# Mutations in an antibody Fv designed against a DUF2325 domain-containing protein

Target, a DUF2325 domain-containing protein from Deferribacterales: MTVSIVGGLDRLEKDYINAGKTLGVKTKVILKKQTHIADILENSDAIVLLTSNIAHGVASKARNISKQKNVPLFQVHNCSVKSVGGTIEKCLKLFDSGECMGDCINCSQFAKNA

Starting Fv: VH: EVKLLESGPGLVQPSQTLSLTCTVSGFSLNFFGVSWVRQPPGKGLEWIAAIFRNGDTSYNSALKSRLSINRDTSKSQVFLKMNSLQTEDTAIYFCTRNMSYSGFYYWGPGTMVTVSS VL: DIQMTQSPPSLSASLGDKVTITCQASQDIDEDIAWYQQKPGKAPRQLIRYNVPSSLGTPSRFSGSGSGRDFSFSISNVASEDIASYYCLQYEKGWTFGAGTKLEIK

The two are predicted to dock like this:
Amino acid sequence: MTVSIVGGLDRLEKDYINAGKTLGVKTKVILKKQTHIADILENSDAIVLLTSNIAHGVASKARNISKQKNVPLFQVHNCSVKSVGGTIEKCLKLFDSGECMGDCINCSQFAKNA
Amino acid sequence: EVKLLESGPGLVQPSQTLSLTCTVSGFSLNFFGVSWVRQPPGKGLEWIAAIFRNGDTSYNSALKSRLSINRDTSKSQVFLKMNSLQTEDTAIYFCTRNMSYSGFYYWGPGTMVTVSS
Amino acid sequence: DIQMTQSPPSLSASLGDKVTITCQASQDIDEDIAWYQQKPGKAPRQLIRYNVPSSLGTPSRFSGSGSGRDFSFSISNVASEDIASYYCLQYEKGWTFGAGTKLEIK
């Protein structure tokens, strides 16, 4: 399972990766200035969008890919490691039980026919 | 509750085509893929094919020329076909839920396929 | 294609022992490995993924470690319910199972 983290603080990149690791989740961190962001996000199992520290164009692209490719997207204002870790836990619960957590834009379709 | 259930013919003859169906519930094929894994009696596990949430397919290279995987997302079904069956294709066939290159957590109970004259 | 060489093919242990099963990948797979337990007539059960327990239901006596090409799976304090076959799975590039390890209790 791979979760893409879009935005956040450059100095926390390794901490975001470690938070995912603790939960058995591989993470890819997309801070900014990345030419193939669409390919990375389309191949993710979920997207965590950190809204407090992200360029508008990158945020819009992530939301569009989530809608067009049916990738779950969690919007999180707080870019702390604790907040990212908690959101990765929500991704795991979504994938295990199909429970839609309130921060997820495209989660209701996972539990179709549940 | 995530569930997968395999169905198939049980007994088939050599040279025939195997057709298996995986029926899923508790998740949408628009968001998750399905893989097929087989296990010959007394032997190990072998991944054979996947269909991803975007409809892309992947096949075990040794079997690729004989395999076809398709789906009907509206019926929550994934279909596996294997041509030119041999007795060595005798196995339990499992379907399992996958994401893009992740381990397999949810499995069906498997269906036995015997290839015999 | 990535090959997974799993050793040993079989183990015999006493209750309370610690056992270790290894898998070697033919190329670097980072930590993209999972470990499965399979009892006769049952589907495989994932115990460890990405070197951590797959769920809260995974007993703490099961562990996995390694990175790159060399990986280990350990069972501490082996119990009678641990009689099963064990498999590694790489998922870095496609999916490849190891050949398996059969655990028996003396």
């Amino acid at each position: 399972m791979t979760v893409s983290i879009v935005g956040g603080l450059d100095r926390l990149e390794k901490d975001y990766i470690n938070a995912g690791k603790t939960l058995g989740v591989k993470t890819k961190v997309i801070l900014k200035k990345q030419t193939h962001i669409a390919d990375i996000l389309e191949n993710s199992d979920a997207i965590v969008l950190l809204t407090s520290n992200i360029a508008h164009g990158v945020a819009s692209k992530a939301r569009n890919i989530s809608k067009q490719k049916n990738v779950p997207l969690f919007q999180v204002h707080n870019c702390s490691v604790k907040s990212v870790g908690g959101t990765i836990e929500k991704c795991l619960k979504l994938f295990d039980s199909g429970e839609c957590m309130g921060d997820c834009i495209n989660c209701s379709q996972f539990a179709k026919n549940a | 509750e995530v569930k997968l259930l395999e169905s198939g013919p049980g007994l088939v003859q050599p040279s025939q085509t195997l057709s298996l169906t995986c029926t899923v519930s508790g998740f949408s094929l628009n968001f998750f893929g399905v893989s097929w894994v087989r296990q010959p009696p007394g032997k190990g596990l072998e991944w054979i094919a996947a269909i991803f949430r975007n409809g892309d397919t992947s096949y075990n290279s040794a079997l690729k020329s004989r395999l076809s995987i398709n789906r009907d997302t509206s019926k929550s079904q994934v279909f596996l076909k294997m041509n030119s069956l041999q007795t060595e294709d005798t196995a339990i066939y499992f379907c399992t839920r996958n994401m893009s290159y992740s381990g397999f957590y949810y499995w069906g109970p498997g269906t036995m396929v015997t290839v015999s004259s | 294609d990535i090959q997974m060489t799993q050793s040993p093919p079989s183990l015999s242990a006493s209750l309370g022992d610690k056992v270790t099963i290894t898998c070697q990948a033919s190329q670097d797979i980072d930590e993209d490995i999972a470990w499965y337990q399979q009892k006769p007539g049952k589907a495989p059960r994932q115990l460890i993924r990405y070197n951590v327990p797959s769920s809260l239901g995974t007993p703490s006596r099961f562990s996995g470690s390694g990175s790159g090409r060399d990986f280990s799976f350990s069972i501490s304090n082996v119990a009678s319910e641990d009689i099963a076959s064990y498999y590694c799975l790489q998922y870095e590039k496609g999916w490849t199972f190891g050949a398996g390890t059969k655990l028996e209790i003396k």

Residues are numbered sequentially along each chain rather than by an antibody convention. In the starting design, the heavy chain met target M1, the stretch from E42 to D45, and N70, F95, D96, Q109 and F110. The light chain lay over target K21 to K26, where a helix gives way to a strand. All complexes were modelled, so structures and binding outcomes alike are predictions rather than measurements. Each step mutated the working design, the best so far, and was compared with it.

## Step 1: light R49L

Against the target, the light R49L form was predicted to perform far worse than the working design. This framework arginine had hydrogen-bonded to the backbone of target L23 and G24. Leucine's side chain cannot donate such bonds, which may explain why no reliable complex emerged.

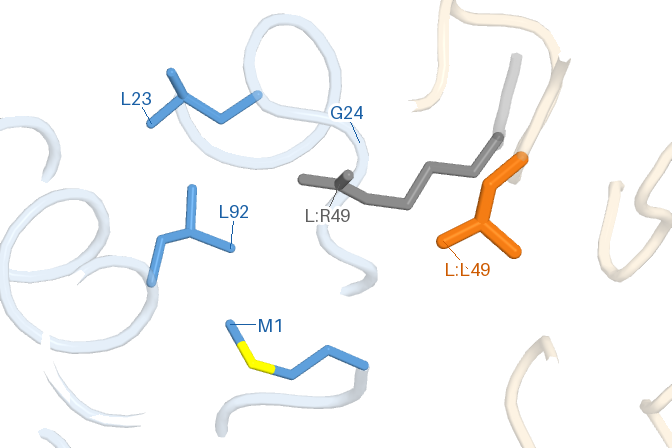
Light R49L near target L23 and G24, with the old side chain gray, the new one orange and target residues blue. In every panel, a dashed line is a polar contact in that particular model; the discussion ignores those that don't recur across predictions.

## Step 2: heavy M99P and light E31M

The complex bearing heavy M99P and light E31M was likely far looser, and its geometry was uncertain. Heavy M99, in CDR-H3, had rested against target M1, D45 and F95, while light E31, in CDR-L1, had paired with target K21. Proline constrains the backbone and methionine has no charge, so either could have been responsible.

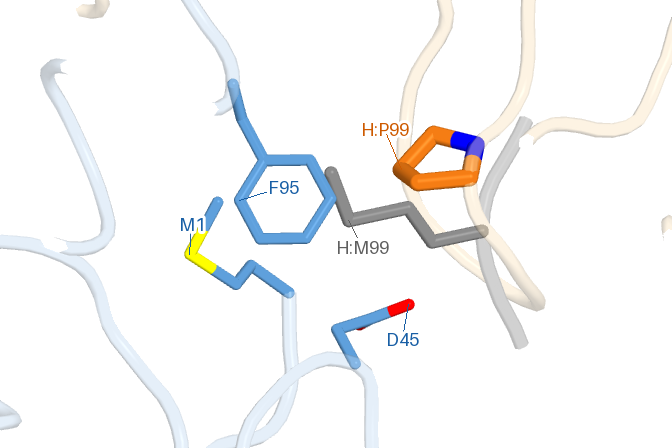
Heavy M99P beside target M1, D45 and F95.

## Step 3: heavy F31W and S102Y, light D32E and V52F

As a result of heavy F31W and S102Y with light D32E and V52F, much predicted affinity was lost. Heavy F31 had contacted target N70, Q109 and F110, and heavy S102 had grazed M1. Light D32 had formed a salt bridge with target K26, and light V52 had lain against G24. Every replacement was larger, suggesting crowding, but no dependable model was available to show it.

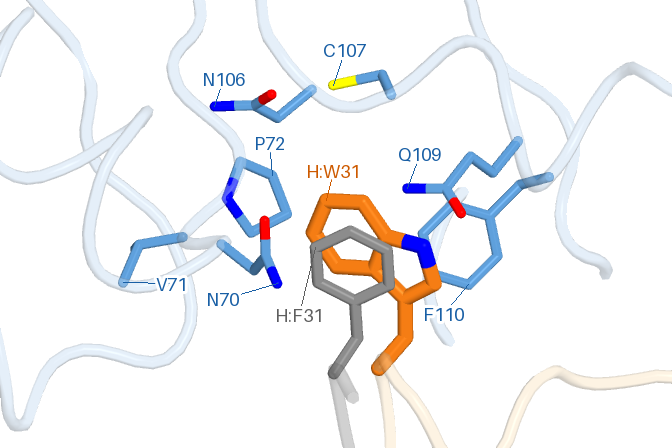
Heavy F31W among target N70, Q109 and F110.

## Step 4: heavy R53K

The heavy R53K form was predicted to perform on a par with the working design and was not kept. In CDR-H2, arginine had hydrogen-bonded to the backbone of target E42 and S44. Lysine only brushed target S44, D45 and K69 to V71, while heavy F31 gained contact with target N106. Retaining a positive charge near the acidic E42 and D45 may have mattered more than the particular bonds.

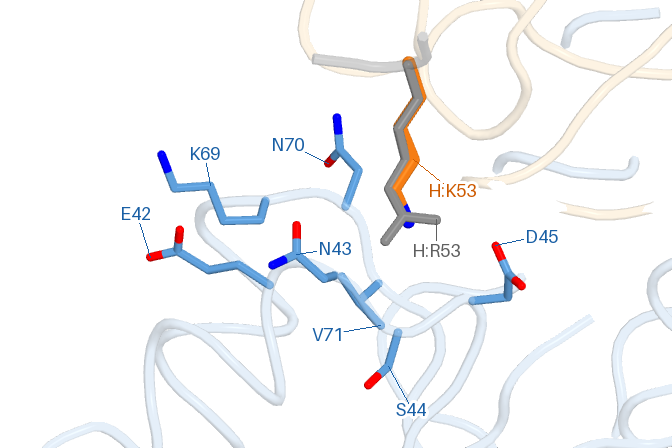
Heavy R53K near target E42, S44 and D45.

## Step 5: heavy R53S

The complex bearing heavy R53S was likely looser than with the working design. Serine lost arginine's backbone bonds and made only glancing contact with target N70, although heavy Y101 gained a hydrogen bond and packing with target N43. Set beside lysine, this suggested a need for length, charge or both.

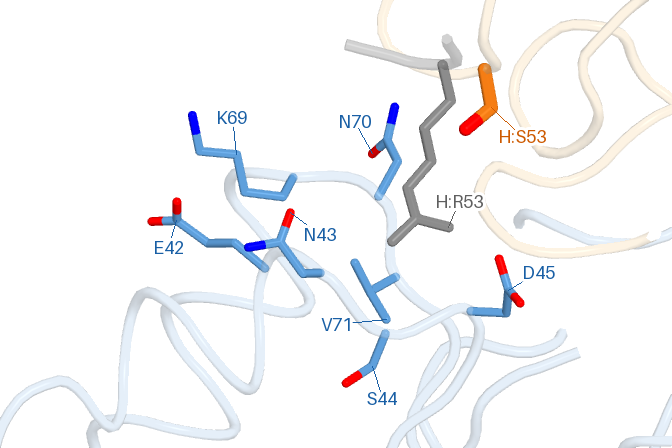
Heavy R53S near target E42, S44 and N70.

## Step 6: heavy F31I and F32Q, light D32P and V52I

With heavy F31I and F32Q and light D32P and V52I, predicted affinity fell sharply. The mutations removed the CDR-H1 rings that had met target N70, F95, Q109 and F110, took away a charge partner of target K26, and enlarged the residue against G24. The variant could not be placed reliably, and no single mutation could be blamed.

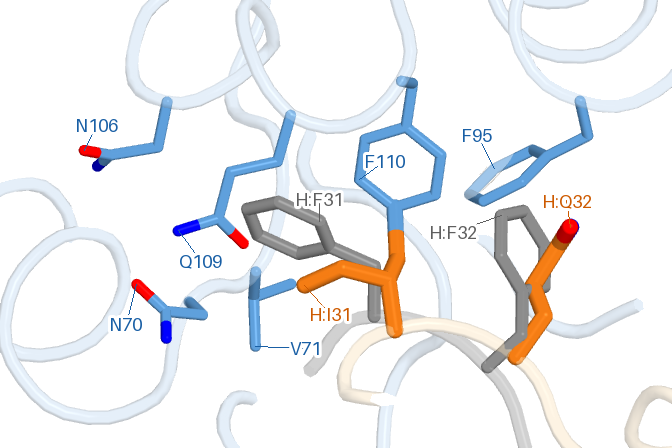
Heavy F31I and F32Q near target N70, F95, Q109 and F110.

## Step 7: heavy S28W and S102I

The form with heavy S28W and S102I was predicted to perform far worse, with no trustworthy binding geometry. Both serines had been marginal contacts, heavy S28 with target Q109, F110 and K112, and heavy S102 with M1. Their slight involvement did not explain the loss, though one site or both may have lacked room.

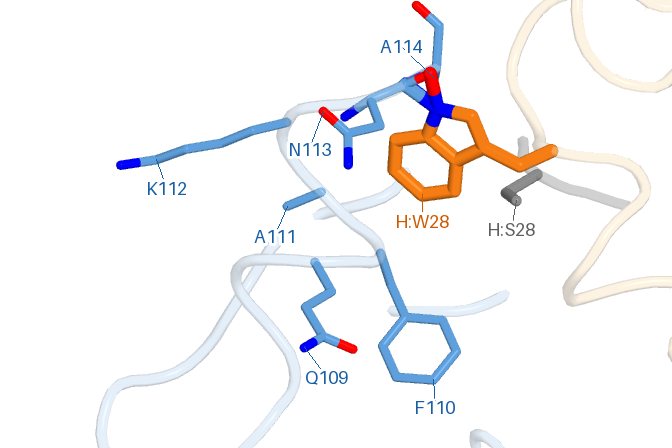
Heavy S28W beside target Q109, F110 and K112.

## Step 8: heavy S28L

The complex bearing heavy S28L was likely no tighter or looser, and serine was retained. Leucine turned a fleeting CDR-H1 contact into packing against target Q109, and heavy S100 gained contact with target N43. The position apparently tolerated a medium-sized hydrophobic residue without profiting from it.

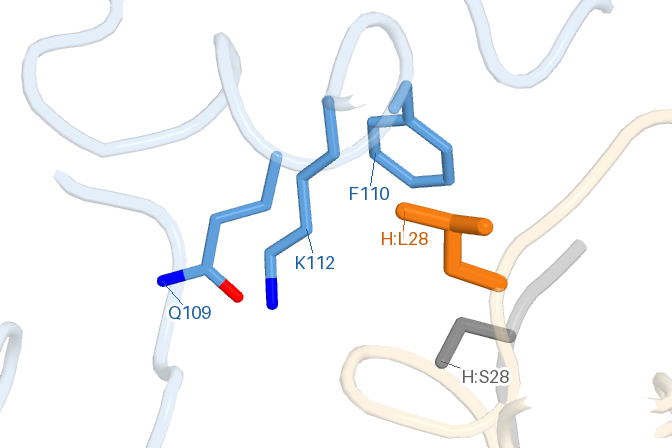
Heavy S28L beside target Q109, F110 and K112.

## Step 9: heavy S100Q and S102Y

Heavy S100Q and S102Y together cost much predicted affinity and left the complex unresolved. Heavy S100 had bonded to target D45 through its backbone, which glutamine could in principle also do. Enlarging heavy S102, beside target M1, had now accompanied a large loss each time, although it was never tested alone.

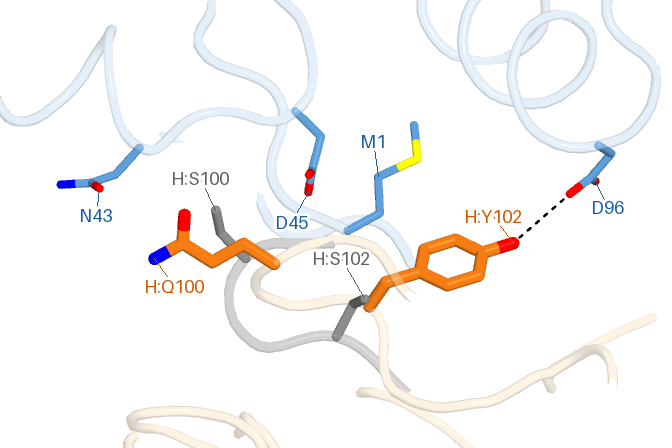
Heavy S100Q and S102Y near target M1, N43 and D45.

## Step 10: heavy S100F and Y105K

The form with heavy S100F and Y105K was predicted to perform better and became the working design. In CDR-H3, F100 kept the backbone bond to target D45 and added packing against N43. K105 formed a salt bridge with target D96, where tyrosine had made no lasting contact. Heavy Y101 also engaged target M1 and T2, and heavy Y106 gained a bond to D96, while light Y50 lost its bond to target K21. Added surface and charge pairing were both plausible contributors.

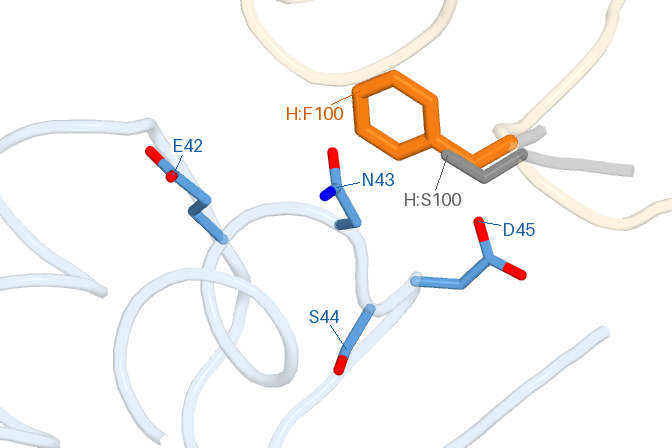
Heavy S100F beside target N43 and D45.

## Step 11: light D30I, D32V, R49Y and Y50G

The complex bearing light D30I, D32V, R49Y and Y50G was likely far looser than with the new working design. The aspartates had paired with target K26, light R49 had bonded to the L23 and G24 backbone, and light Y50 had covered K21 and G24 to K26. Removing so much charge and surface together probably explains why no convincing complex was found.

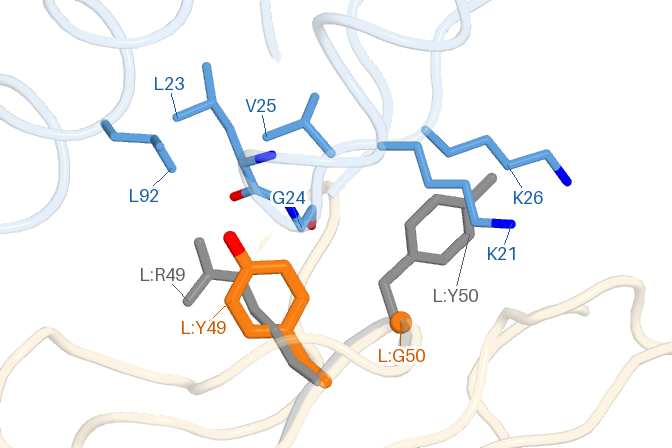
Light R49Y and Y50G near target K21 and L23 to K26, with the variant superimposed on the earlier design's pose.

## Step 12: heavy R53H

As a result of heavy R53H, predicted affinity was lost. Arginine by now bonded to the backbone of target E42, S44 and N70 and rested on V71. Histidine bonded to the K69 and N70 backbone instead and lay against N70. Bonds from heavy Y106 to target D96 and light R49 to target G24 also disappeared. Shorter and mostly neutral, histidine seemed to share serine's shortcomings.

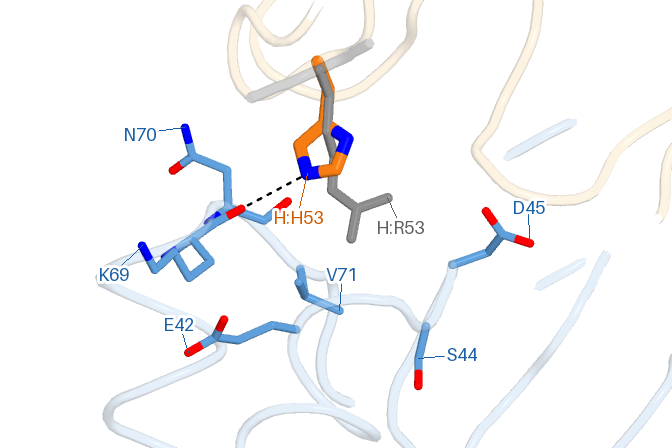
Heavy R53H near target E42, S44, K69 and N70.

## Step 13: heavy F100D, G103P and K105R, light E92D

The form with heavy F100D, G103P and K105R and light E92D was predicted to perform far worse. Heavy D100 lost the N43 packing and D45 bond, perhaps repelled by target D45. Heavy R105 kept the bridge to target D96, and heavy P103, like glycine, made no stable contact. In CDR-L3, the shorter light D92 no longer paired with target K26. Heavy R53, M99 and Y101 lost contacts with target E42, M1 and T2, respectively, although light Y50 regained its K21 bond. The individual costs could not be separated.

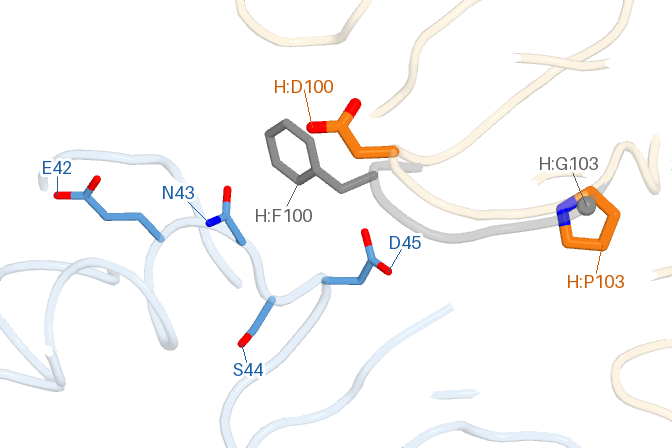
Heavy F100D and G103P near target E42 to D45.

## Step 14: heavy F32L

The complex bearing heavy F32L was likely tighter, and the mutation was carried forward. Leucine preserved the packing against target F95 and F110. Heavy F27 gained contact with target F110 and heavy Y106 with D96, while heavy R53 lost its bond to target N70. The smaller hydrophobic side chain may have let CDR-H1 settle more closely.

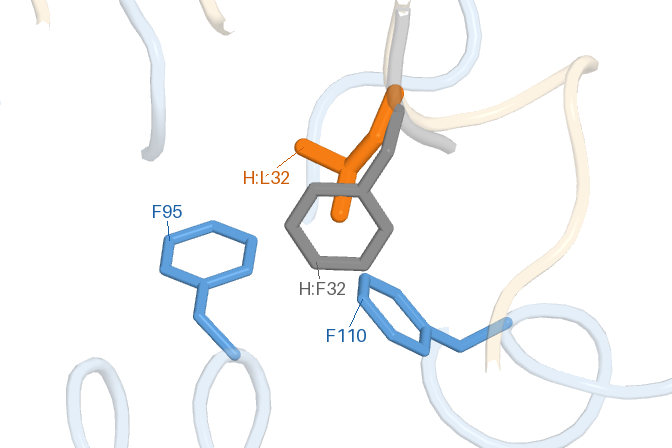
Heavy F32L beside target F95 and F110.

## Step 15: light G94L

With light G94L, predicted affinity was neither gained nor lost, and glycine stayed. Neither residue made sustained contact with the target, consistent with this CDR-L3 position lying outside the interface.

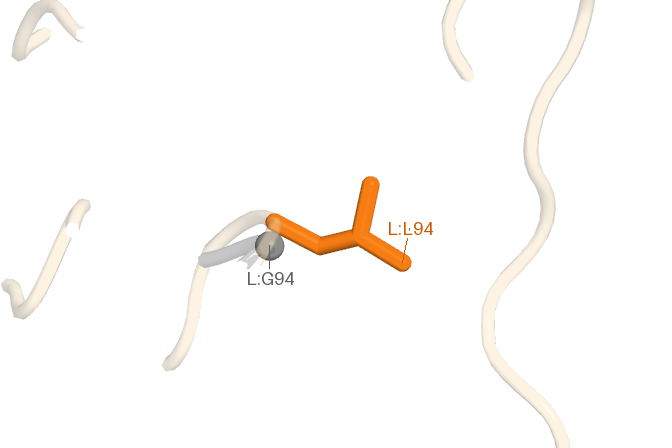
Light G94L, with no target residue close enough to be drawn.

## Step 16: heavy G26R, N98Q, F100N and Y101S

The form with heavy G26R, N98Q, F100N and Y101S was predicted to perform better and was adopted. Where glycine had skimmed target F110, A111 and A114, heavy R26 bonded to the S97 backbone. Heavy Q98, like asparagine, had no steady target partner. Heavy N100 exchanged packing on target N43 for a bond to its backbone and kept the D45 bond. Heavy S101 retained the backbone pairing with target M1 and replaced packing on T2 with hydrogen bonds to T2 and D45.

Heavy V2 also engaged target D96 and S97, and heavy R53 reached the D45 backbone, while heavy Y106 lost its bond to the D96 backbone. Compact polar residues appeared to suit the polar surface around target D45, but no mutation was tested separately.

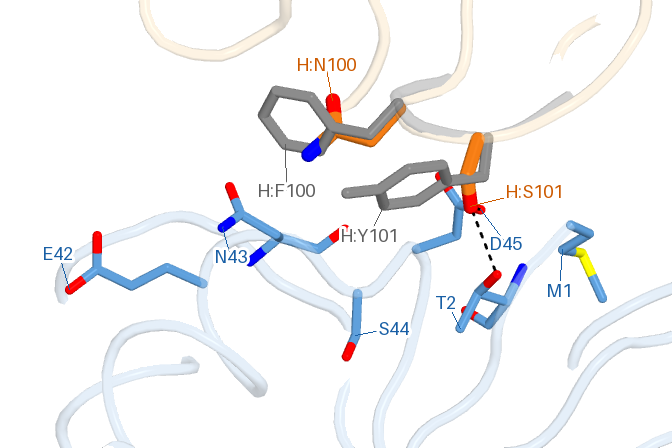
Heavy F100N and Y101S near target M1, T2, N43 and D45.

## The final design and the target's preferences

The best design overall came from step 16 and had a confidently modelled interface. It was predicted to bind far better than the start, differing by heavy G26R, F32L, N98Q, S100N, Y101S and Y105K.

Final Fv: VH: EVKLLESGPGLVQPSQTLSLTCTVSRFSLNFLGVSWVRQPPGKGLEWIAAIFRNGDTSYNSALKSRLSINRDTSKSQVFLKMNSLQTEDTAIYFCTRQMNSSGFKYWGPGTMVTVSS VL: DIQMTQSPPSLSASLGDKVTITCQASQDIDEDIAWYQQKPGKAPRQLIRYNVPSSLGTPSRFSGSGSGRDFSFSISNVASEDIASYYCLQYEKGWTFGAGTKLEIK

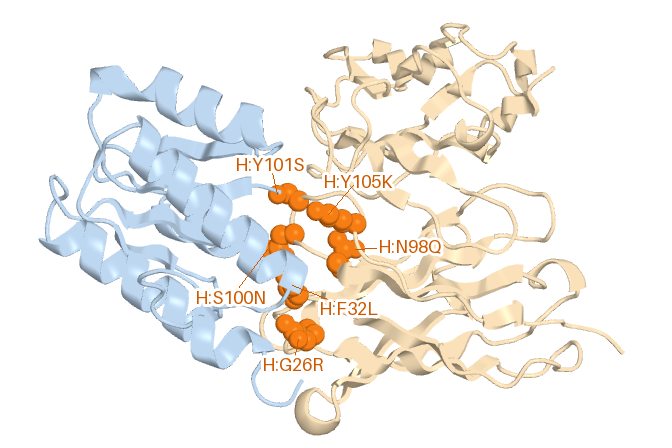
The whole final complex, with the target pale blue, the binder pale orange and side chains that differ from the start as orange spheres.

The predictions favor hydrophobic cover around target F95 and F110, supplied by heavy F27, F31, L32 and M99, with leucine preferred to phenylalanine at heavy 32. Near target E42 to D45, they favor arginine or lysine at heavy 53. The best combination placed neutral hydrogen-bonding residues at heavy 100 and 101, lysine at heavy 105 opposite target D96, and arginine at heavy 26 against the S97 backbone, though these gains came only in groups.

On the light chain, the predictions favor keeping R49 against the target L23 and G24 backbone, Y50 across the neighbouring surface, and acidic D30, E31, D32 and E92 facing target K21 and K26. Leucine at light 49 and serine or histidine at heavy 53 were each unfavorable alone. With less certainty, the predictions also argue against enlarging heavy S102, putting proline in CDR-H3, or placing an acid at heavy 100 beside target D45.